Q: The target is a helix-turn-helix DNA binding domain.

Target sequence: MTTTHVHVYRESREARNKRIAITAIDLLTRIVAGDISDPAAALARFHQERINEHVYWTQPSTMPYDPDQWLTANEMAEIADVEPGTVQKWNHRGYITSSEAHDGTKLYNVGEVNRLLAKRQRRQD

Starting minibinder: DDAIAKEIFRLLFIVFEIIDEEYFETFRELFKKGDKDALKEFIKKKLEETKDSFTKRLFKVFEYVFDYLKDNGFNFWDFFND

In silico complex, binder last:
């Protein structure tokens, strides 16, 4: 970005995410106060406005699974579209937890992976 | 109905993680345990301590939504297992 005296500011990721969070809270406040006649339509418009600015992480998860489900690294890798080793590295680095199946197989939580993926998407401009 | 309440809570938790990542996991763990008294105490403490008006509004919305679900007989713990 070269300097000019005309300020064309590109929002930082942090500023954008905070603006979106403020917008969401304003909407949710009005919904719970009963000030919106069609909350489903208002939420859909909120998500579409985010899509129009190329932000996709406000939408409901599109992964067809239970966030309380625990999967092997191979199963998780398939639904998350990553390598199984990536899931294991996430666990090693402390980004997600592991559990143990009755046979000793390591399992990883769907909800944790979903939140990790959503957080990574929010950091992309 | 329940679909709208689920979407409200889902979006609130996303917003919470963005705004207050430091305390998000603490709140989420209390929520998972179903410890309603600890959650109410956490919210009350954050409302008293926080000077940021936006963070205060976040916790007020959680209070309003909890009251709404309770008044309508919704088991909000099952709600967050989705």
């Amino acid at each position: 970005m070269t300097t000019t005296h005309v300020h064309v500011y590109r929002e930082s990721r942090e500023a954008r995410n905070k603006r979106i969070a403020i917008t969401a809270i304003d909407l949710l406040t009005r919904i719970v106060a009963g000030d919106i006649s069609d909350p489903a339509a208002a939420l859909a418009r909120f998500h579409q406005e985010r899509i129009n600015e190329h932000v996709y992480w406000t939408q409901p998860s599109t992964m067809p699974y239970d966030p309380d489900q625990w999967l092997t690294a191979n199963e998780m890798a398939e639904i998350a579209d990553v390598e199984p080793g990536t899931v294991q590295k996430w666990n090693h680095r402390g980004y997600i937890t592991s559990s143990e199946a009755h046979d000793g197989t390591k399992l990883y939580n769907v909800g944790e992976v979903n939140r990790l993926l959503a957080k990574r998407q929010r950091r992309q401009d | 109905d329940d679909a709208i309440a689920k979407e409200i809570f889902r979006l609130l938790f996303i917003v919470f993680e963005i705004i207050d990542e430091e305390y998000f996991e603490t709140f989420r763990e209390l929520f998972k345990k179903g410890d309603k008294d600890a959650l109410k105490e956490f919210i009350k403490k954050k409302l008293e301590e926080t000077k940021d008006s936006f963070t205060k509004r976040l916790f007020k919305v959680f209070e309003y939504v909890f009251d709404y679900l309770k008044d309508n007989g919704f088991n909000f713990w099952d709600f967050f297992n989705d």

All structures and binding effects here are computed by a model rather than measured. What does the first step, E7A+R10S+R28K, do to the binder?

A: It is predicted to bind far worse. In the starting binder's first helix, Glu7 rests against target Leu43 and hydrogen-bonds to His47, while binder Arg10 hydrogen-bonds to the target backbone at Thr58 and Gln59 and touches Pro60. Alanine and serine are probably too short to replace them, and R28K retains a positive charge that starts out near target Arg115. The variant has no reliable pose, so no single mutation can be blamed.

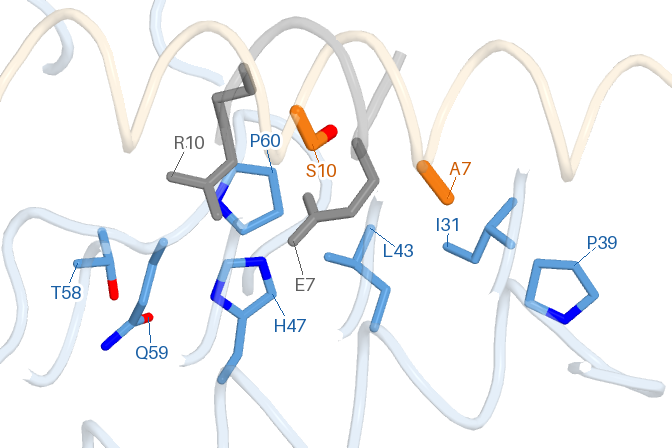
R10S and E7A, with old side chains in gray, new ones in orange, and target residues including Leu43, His47, Thr58 and Gln59 in blue. Dashes in these pictures mark polar contacts in a single prediction; some don't hold up in repeat predictions, and the text doesn't count them.

Q: What about L12A+I43L+K60Y?

A: Predicted binding is improved, making this the incumbent. Binder Ala12 only grazes target Leu28, which the leucine packs against. In helix 4, Tyr60 reaches target Val32 where lysine has no steady partner, and binder Ile8 also gains Val32. Binder position 43 stays off the interface. More hydrophobic cover around Val32 may help, but the mutations share the credit.

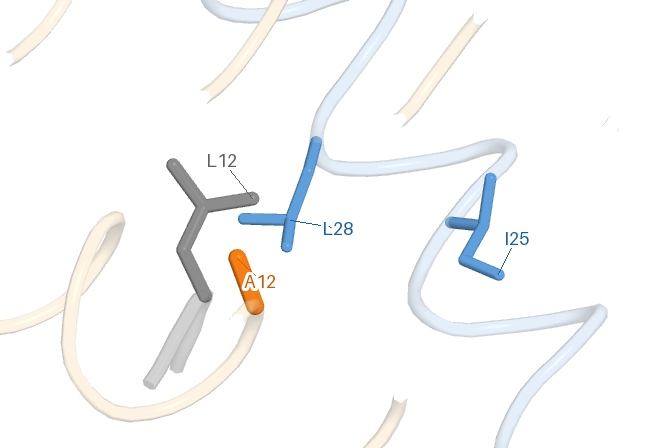
L12A beside target Ile25 and Leu28.

Q: How does R10S+I14A+Y64V fare on that design?

A: It is predicted to bind worse, so the incumbent stays. Binder Ser10 still touches target Pro60 but loses arginine's backbone hydrogen bonds. The smaller Ala14 and Val64 keep their respective target partners, Trp57 and Val32. The pose shifts: binder Leu11 gains target Thr58, while binder Glu7 loses its bond to His47 and Ile18 leaves Ala21. A looser hold on the target loop is one plausible cause.

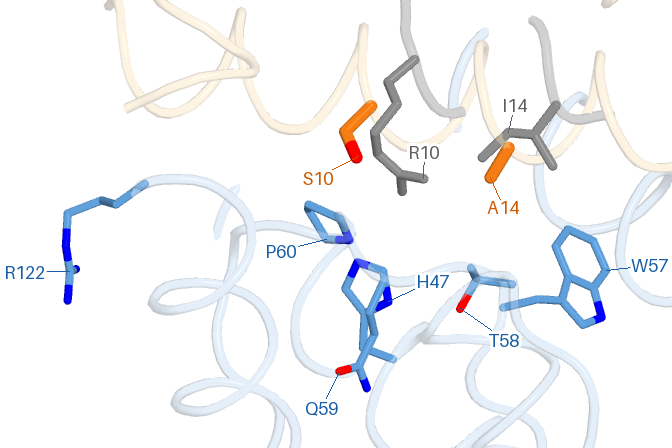
R10S and I14A with target His47, Trp57, Thr58, Gln59 and Pro60.

Q: And I8Y+Y64M+N81T?

A: Predicted binding is sharply reduced, and the variant cannot be placed with confidence. In the incumbent, Ile8 nestles among target Leu28, Ile31 and Val32, Tyr64 lies against target Val32, and Asn81 has no lasting contact. Tyrosine may be too bulky for the space Ile8 fills, though this step does not isolate it.

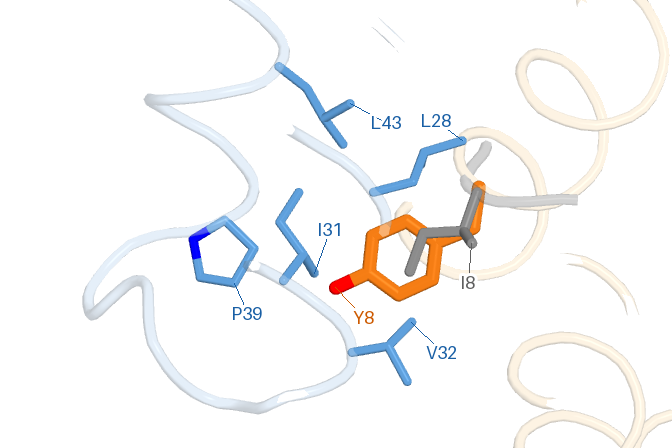
I8Y among target Leu28, Ile31, Val32, Pro39 and Leu43.

Q: What does L58T do by itself, in helix 4?

A: It is predicted to destabilize the complex. Both leucine and threonine touch target Ile25, so the contacts alone do not explain the loss. Threonine is shorter and carries a hydroxyl, which probably makes it a poorer match for a hydrocarbon side chain.

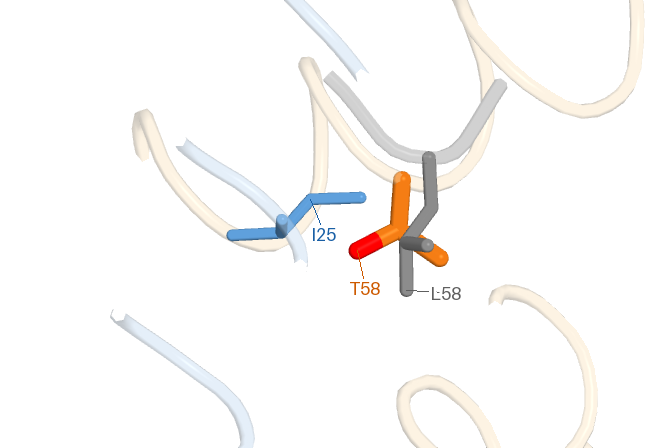
L58T next to target Ile25.

Q: And L58N at the same position?

A: That variant is predicted to bind much worse than the incumbent. Asn58 still meets target Ile25, but binder Phe54 loses that residue and binder Tyr60 loses target Val32. Asparagine resembles leucine in shape, which suggests that polarity is the trouble: burying an amide without hydrogen-bond partners is costly.

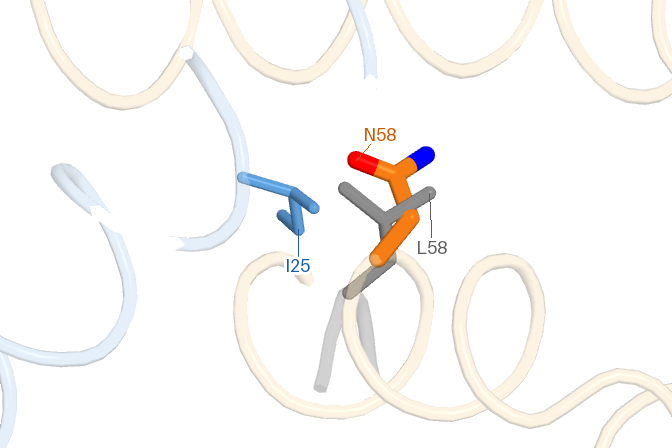
L58N next to target Ile25.

Q: What happens with I18V, in helix 1?

A: This mutation is predicted to stabilize the complex, and it joins L12A+I43L+K60Y in the incumbent. Valine keeps isoleucine's contacts with target Asn17, Ala21 and Trp57 and gives up Lys18. Binder Val15 gains target Trp57 and binder Ile19 gains target Ile25, although Tyr60 comes away from target Val32. Trimming one carbon may let helix 1 settle more snugly while staying hydrophobic.

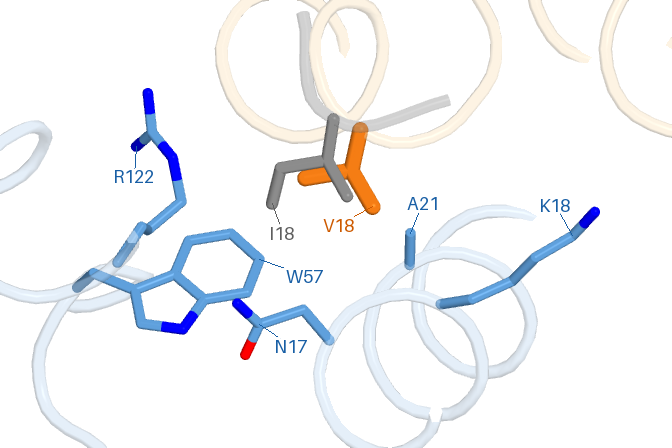
I18V with target Asn17, Lys18, Ala21, Trp57 and Arg122.

Q: How does L11V+E17T+R57Q compare with that?

A: It is predicted to bind far worse, with no dependable pose. The incumbent's Leu11 sits among target Ala24, Leu28, Phe46 and Thr58. Its Glu17 forms salt bridges with target Lys119 and Arg122, and its Arg57 pairs with target Asp26 while lying along Ile25. The step shortens a central hydrophobic side chain and removes both charges, any of which could matter.

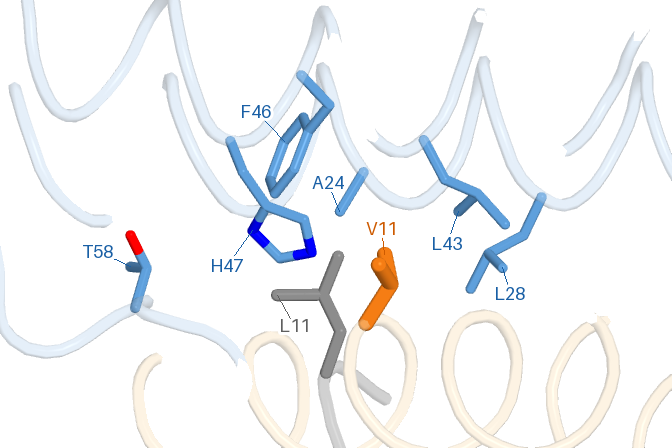
L11V surrounded by target Ala24, Leu28, Phe46 and Thr58.

Q: What comes of I19L+F54D+Y64V?

A: Predicted binding is essentially unchanged, and the incumbent is kept. Binder Leu19 holds target Ala21 but loses Ile25, while Asp54 and Val64 retain target Ile22 and Val32, respectively. Elsewhere, binder Arg57 adds packing against target Asp26, Tyr60 regains target Val32, and Val15 loses target Trp57. Gains and losses may cancel, but aromatic rings at binder positions 54 and 64 appear dispensable in this combination.

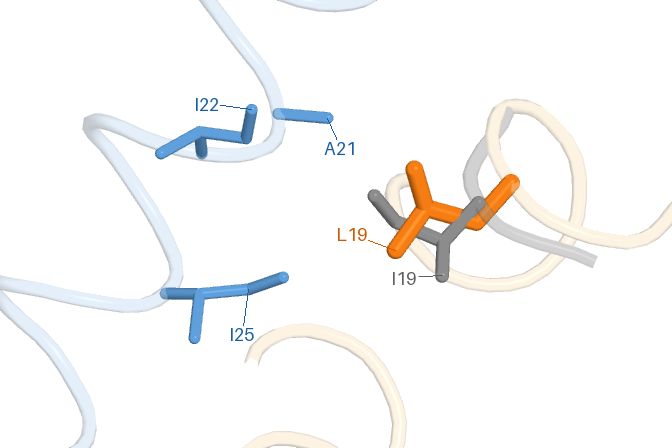
I19L near target Ala21, Ile22 and Ile25.

Q: What about E63T, in helix 4?

A: Predicted binding is reduced. Neither side chain makes steady contact with the target, so the interface offers no explanation. Threonine is less favorable in helices than glutamate, but an effect on the binder's fold is only a guess.

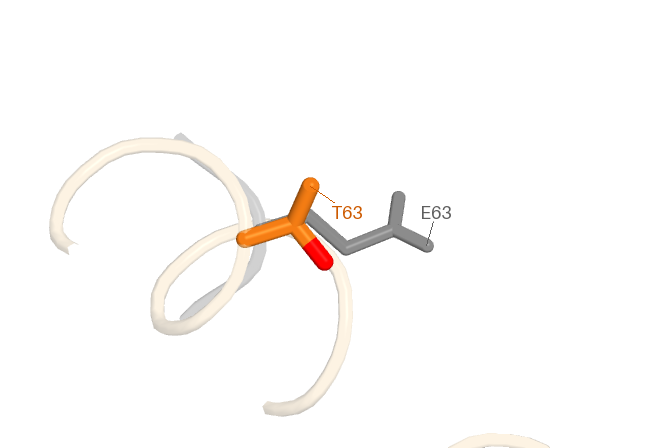
E63T, with no target residue close enough to be drawn.

Q: And F54Y, in the same helix?

A: It leaves predicted binding about the same and is not carried forward. Tyrosine keeps phenylalanine's contact with target Ile22 and adds Ile25. The extra contact brings no evident benefit, which fits a tolerant position that contributes little.

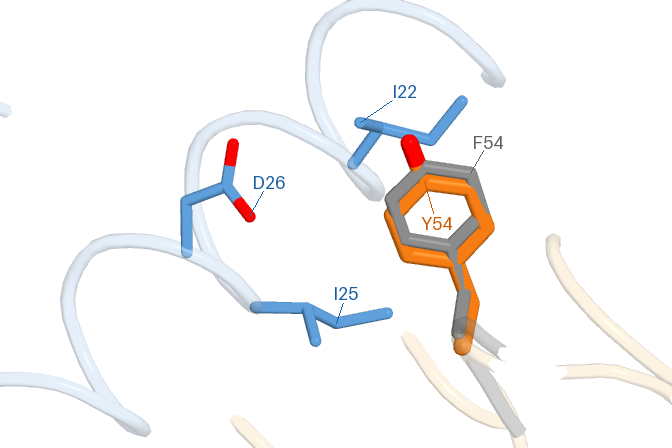
F54Y beside target Ile22, Ile25 and Asp26.

Q: What does L58T do now that the binder has Val18?

A: It is again predicted to bind worse. Thr58 touches target Ile25 as leucine does, but binder Arg57 loses Ile25 and binder Val61 loses target Val32. Together with the asparagine result, this suggests that a nonpolar leucine here helps seat its neighbors along helix 4.

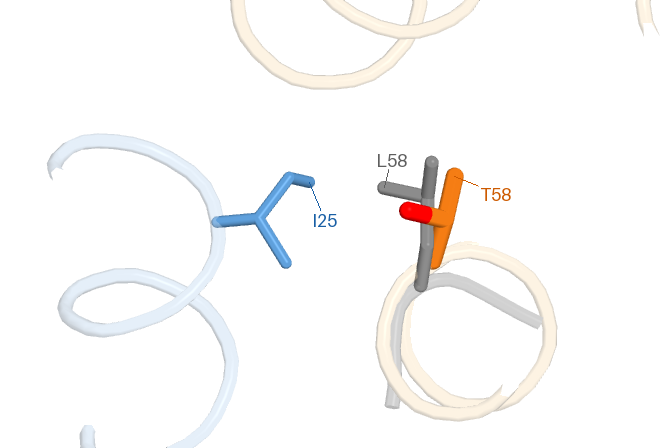
L58T and target Ile25, with the old binder laid onto the new pose.

Q: How does L11Y+R57Y+V61L turn out?

A: Predicted binding is greatly reduced, and no trustworthy pose emerges. Tyrosine at binder position 11 would have to fit leucine's pocket by target Ala24, Leu28 and Phe46, while Tyr57 cannot form arginine's salt bridge to target Asp26. Leu61 adds bulk where valine already meets target Leu28 and Val32. Crowding and the lost charge are both plausible, and cannot be separated here.

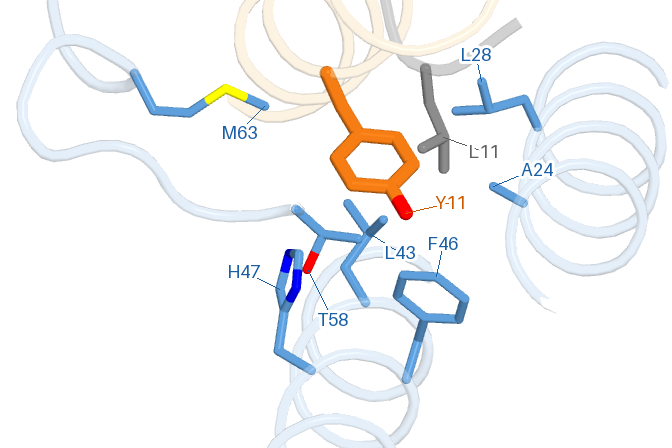
L11Y with target Ala24, Leu28, Phe46, Thr58 and Met63.

Q: What is the effect of E7L alone?

A: It is predicted to destabilize the complex severely, leaving the binder's placement uncertain. Leucine could in principle pack against target Leu43 as glutamate does, but its side chain cannot hydrogen-bond to target His47. This single mutation shows that the prediction is sensitive to binder position 7, probably through that polar interaction. The earlier step containing E7A is consistent with this.

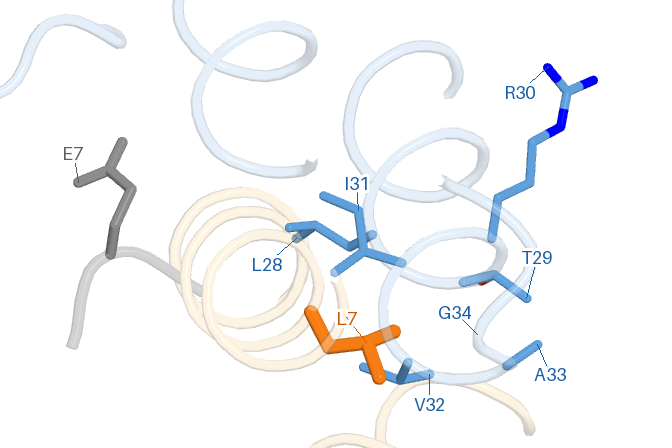
E7L, with the variant laid onto the earlier design's pose and target Leu28 through Gly34 drawn.

Q: And I8N+L11K+E17H?

A: The variant is predicted to bind far worse and has no convincing pose. Binder Ile8 and Leu11 normally cover the hydrophobic surface around target Leu28, where an amide and a charged amine would probably be costly to bury. His17 also lacks the negative charge that pairs Glu17 with target Lys119 and Arg122. Each mutation's share is unknown.

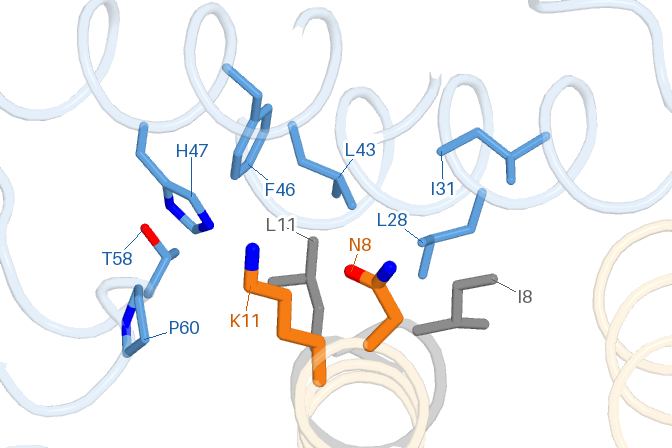
L11K and I8N, with the variant laid onto the earlier design's pose, near target Leu28, Ile31, Leu43 and Phe46.

Q: What does I19L+F54Y+F76I give?

A: Predicted binding is reduced, though the contacts do not show why. Binder Leu19 keeps target Ala21 and Ile25, Tyr54 touches target Ile25 as well as Ile22, and position 76 in helix 5 has no steady target partner before or after. Since F54Y alone is neutral, suspicion falls on the other mutations or the combination, perhaps through the binder's internal packing.

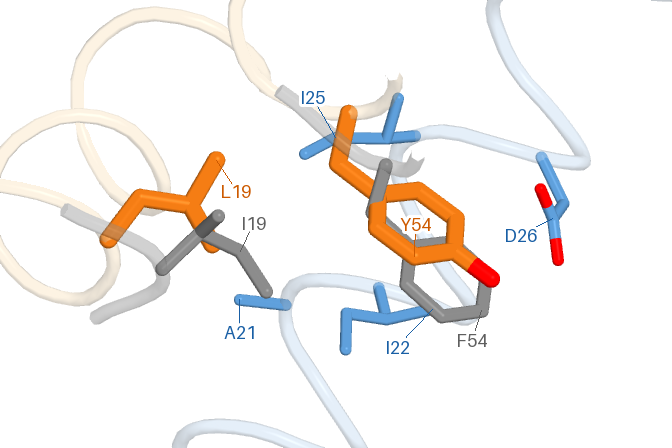
I19L and F54Y with target Ala21, Ile22, Ile25 and Asp26.

Q: What about V61W, in helix 4?

A: It is predicted to bind much worse. Valine touches target Leu28 and Val32, whereas tryptophan touches Leu28 and Thr29. The change spreads: binder Ile8 loses target Ile31, and binder Ile19 and Arg57 both lose target Ile25. New contacts from binder Ile14 to target Ala118 and from binder Val15 to target Ala24 do not compensate. The large ring probably displaces the surrounding packing.

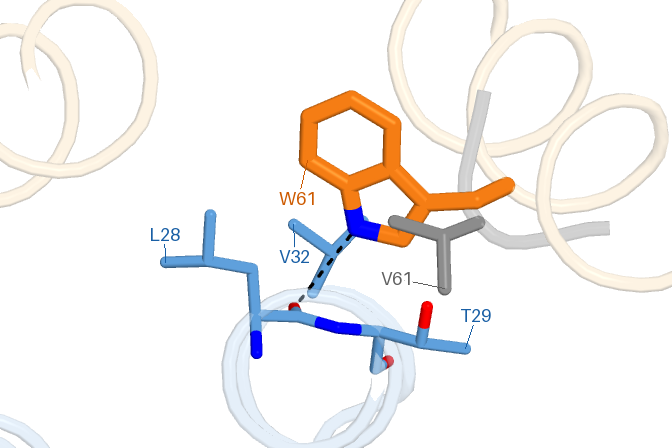
V61W against target Leu28, Thr29 and Val32.

Q: Which design is best overall?

A: The incumbent carrying L12A+I18V+I43L+K60Y, which is predicted to bind far better than the start and has a confidently modelled interface.

Its sequence: DDAIAKEIFRLAFIVFEVIDEEYFETFRELFKKGDKDALKEFLKKKLEETKDSFTKRLFYVFEYVFDYLKDNGFNFWDFFND

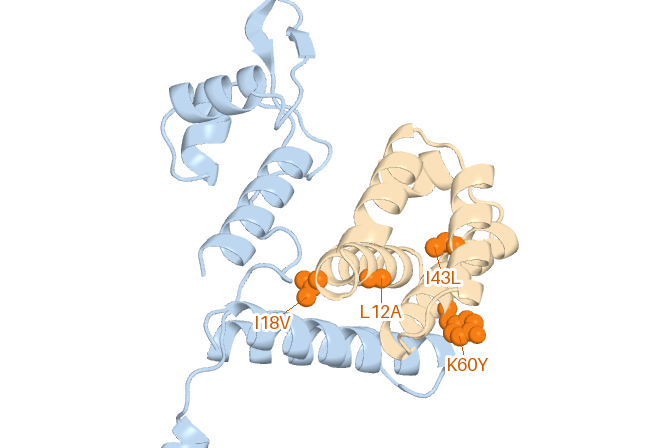
The whole final complex, with the target in pale blue, the binder in pale orange, and side chains that differ from the start as orange spheres.

Q: What does this target want from a binder?

A: The predictions favor moderately sized aliphatic side chains on binder helices 1 and 4, covering the target's hydrophobic stripe of Ala21, Ile25, Leu28 and Val32. Single mutations support leucine at binder position 58 and valine at 18 and 61. Binder Ile8 and Leu11 also look central, though that evidence comes from combined mutations. Binder Ile14, Val15 and Val18 gather around target Trp57.

Around this core, the predictions favor matched polar partners, most clearly binder Glu7 for target His47. With less direct support, they favor binder Arg10 for the target backbone at Thr58 and Gln59, Glu17 for target Lys119 and Arg122, and Arg57 for target Asp26. Binder position 54 appears to tolerate variety.

They disfavor polar side chains in the hydrophobic core, a bulky ring at binder position 61, and removal of those polar partners. Even positions off the interface call for care, as E63T shows.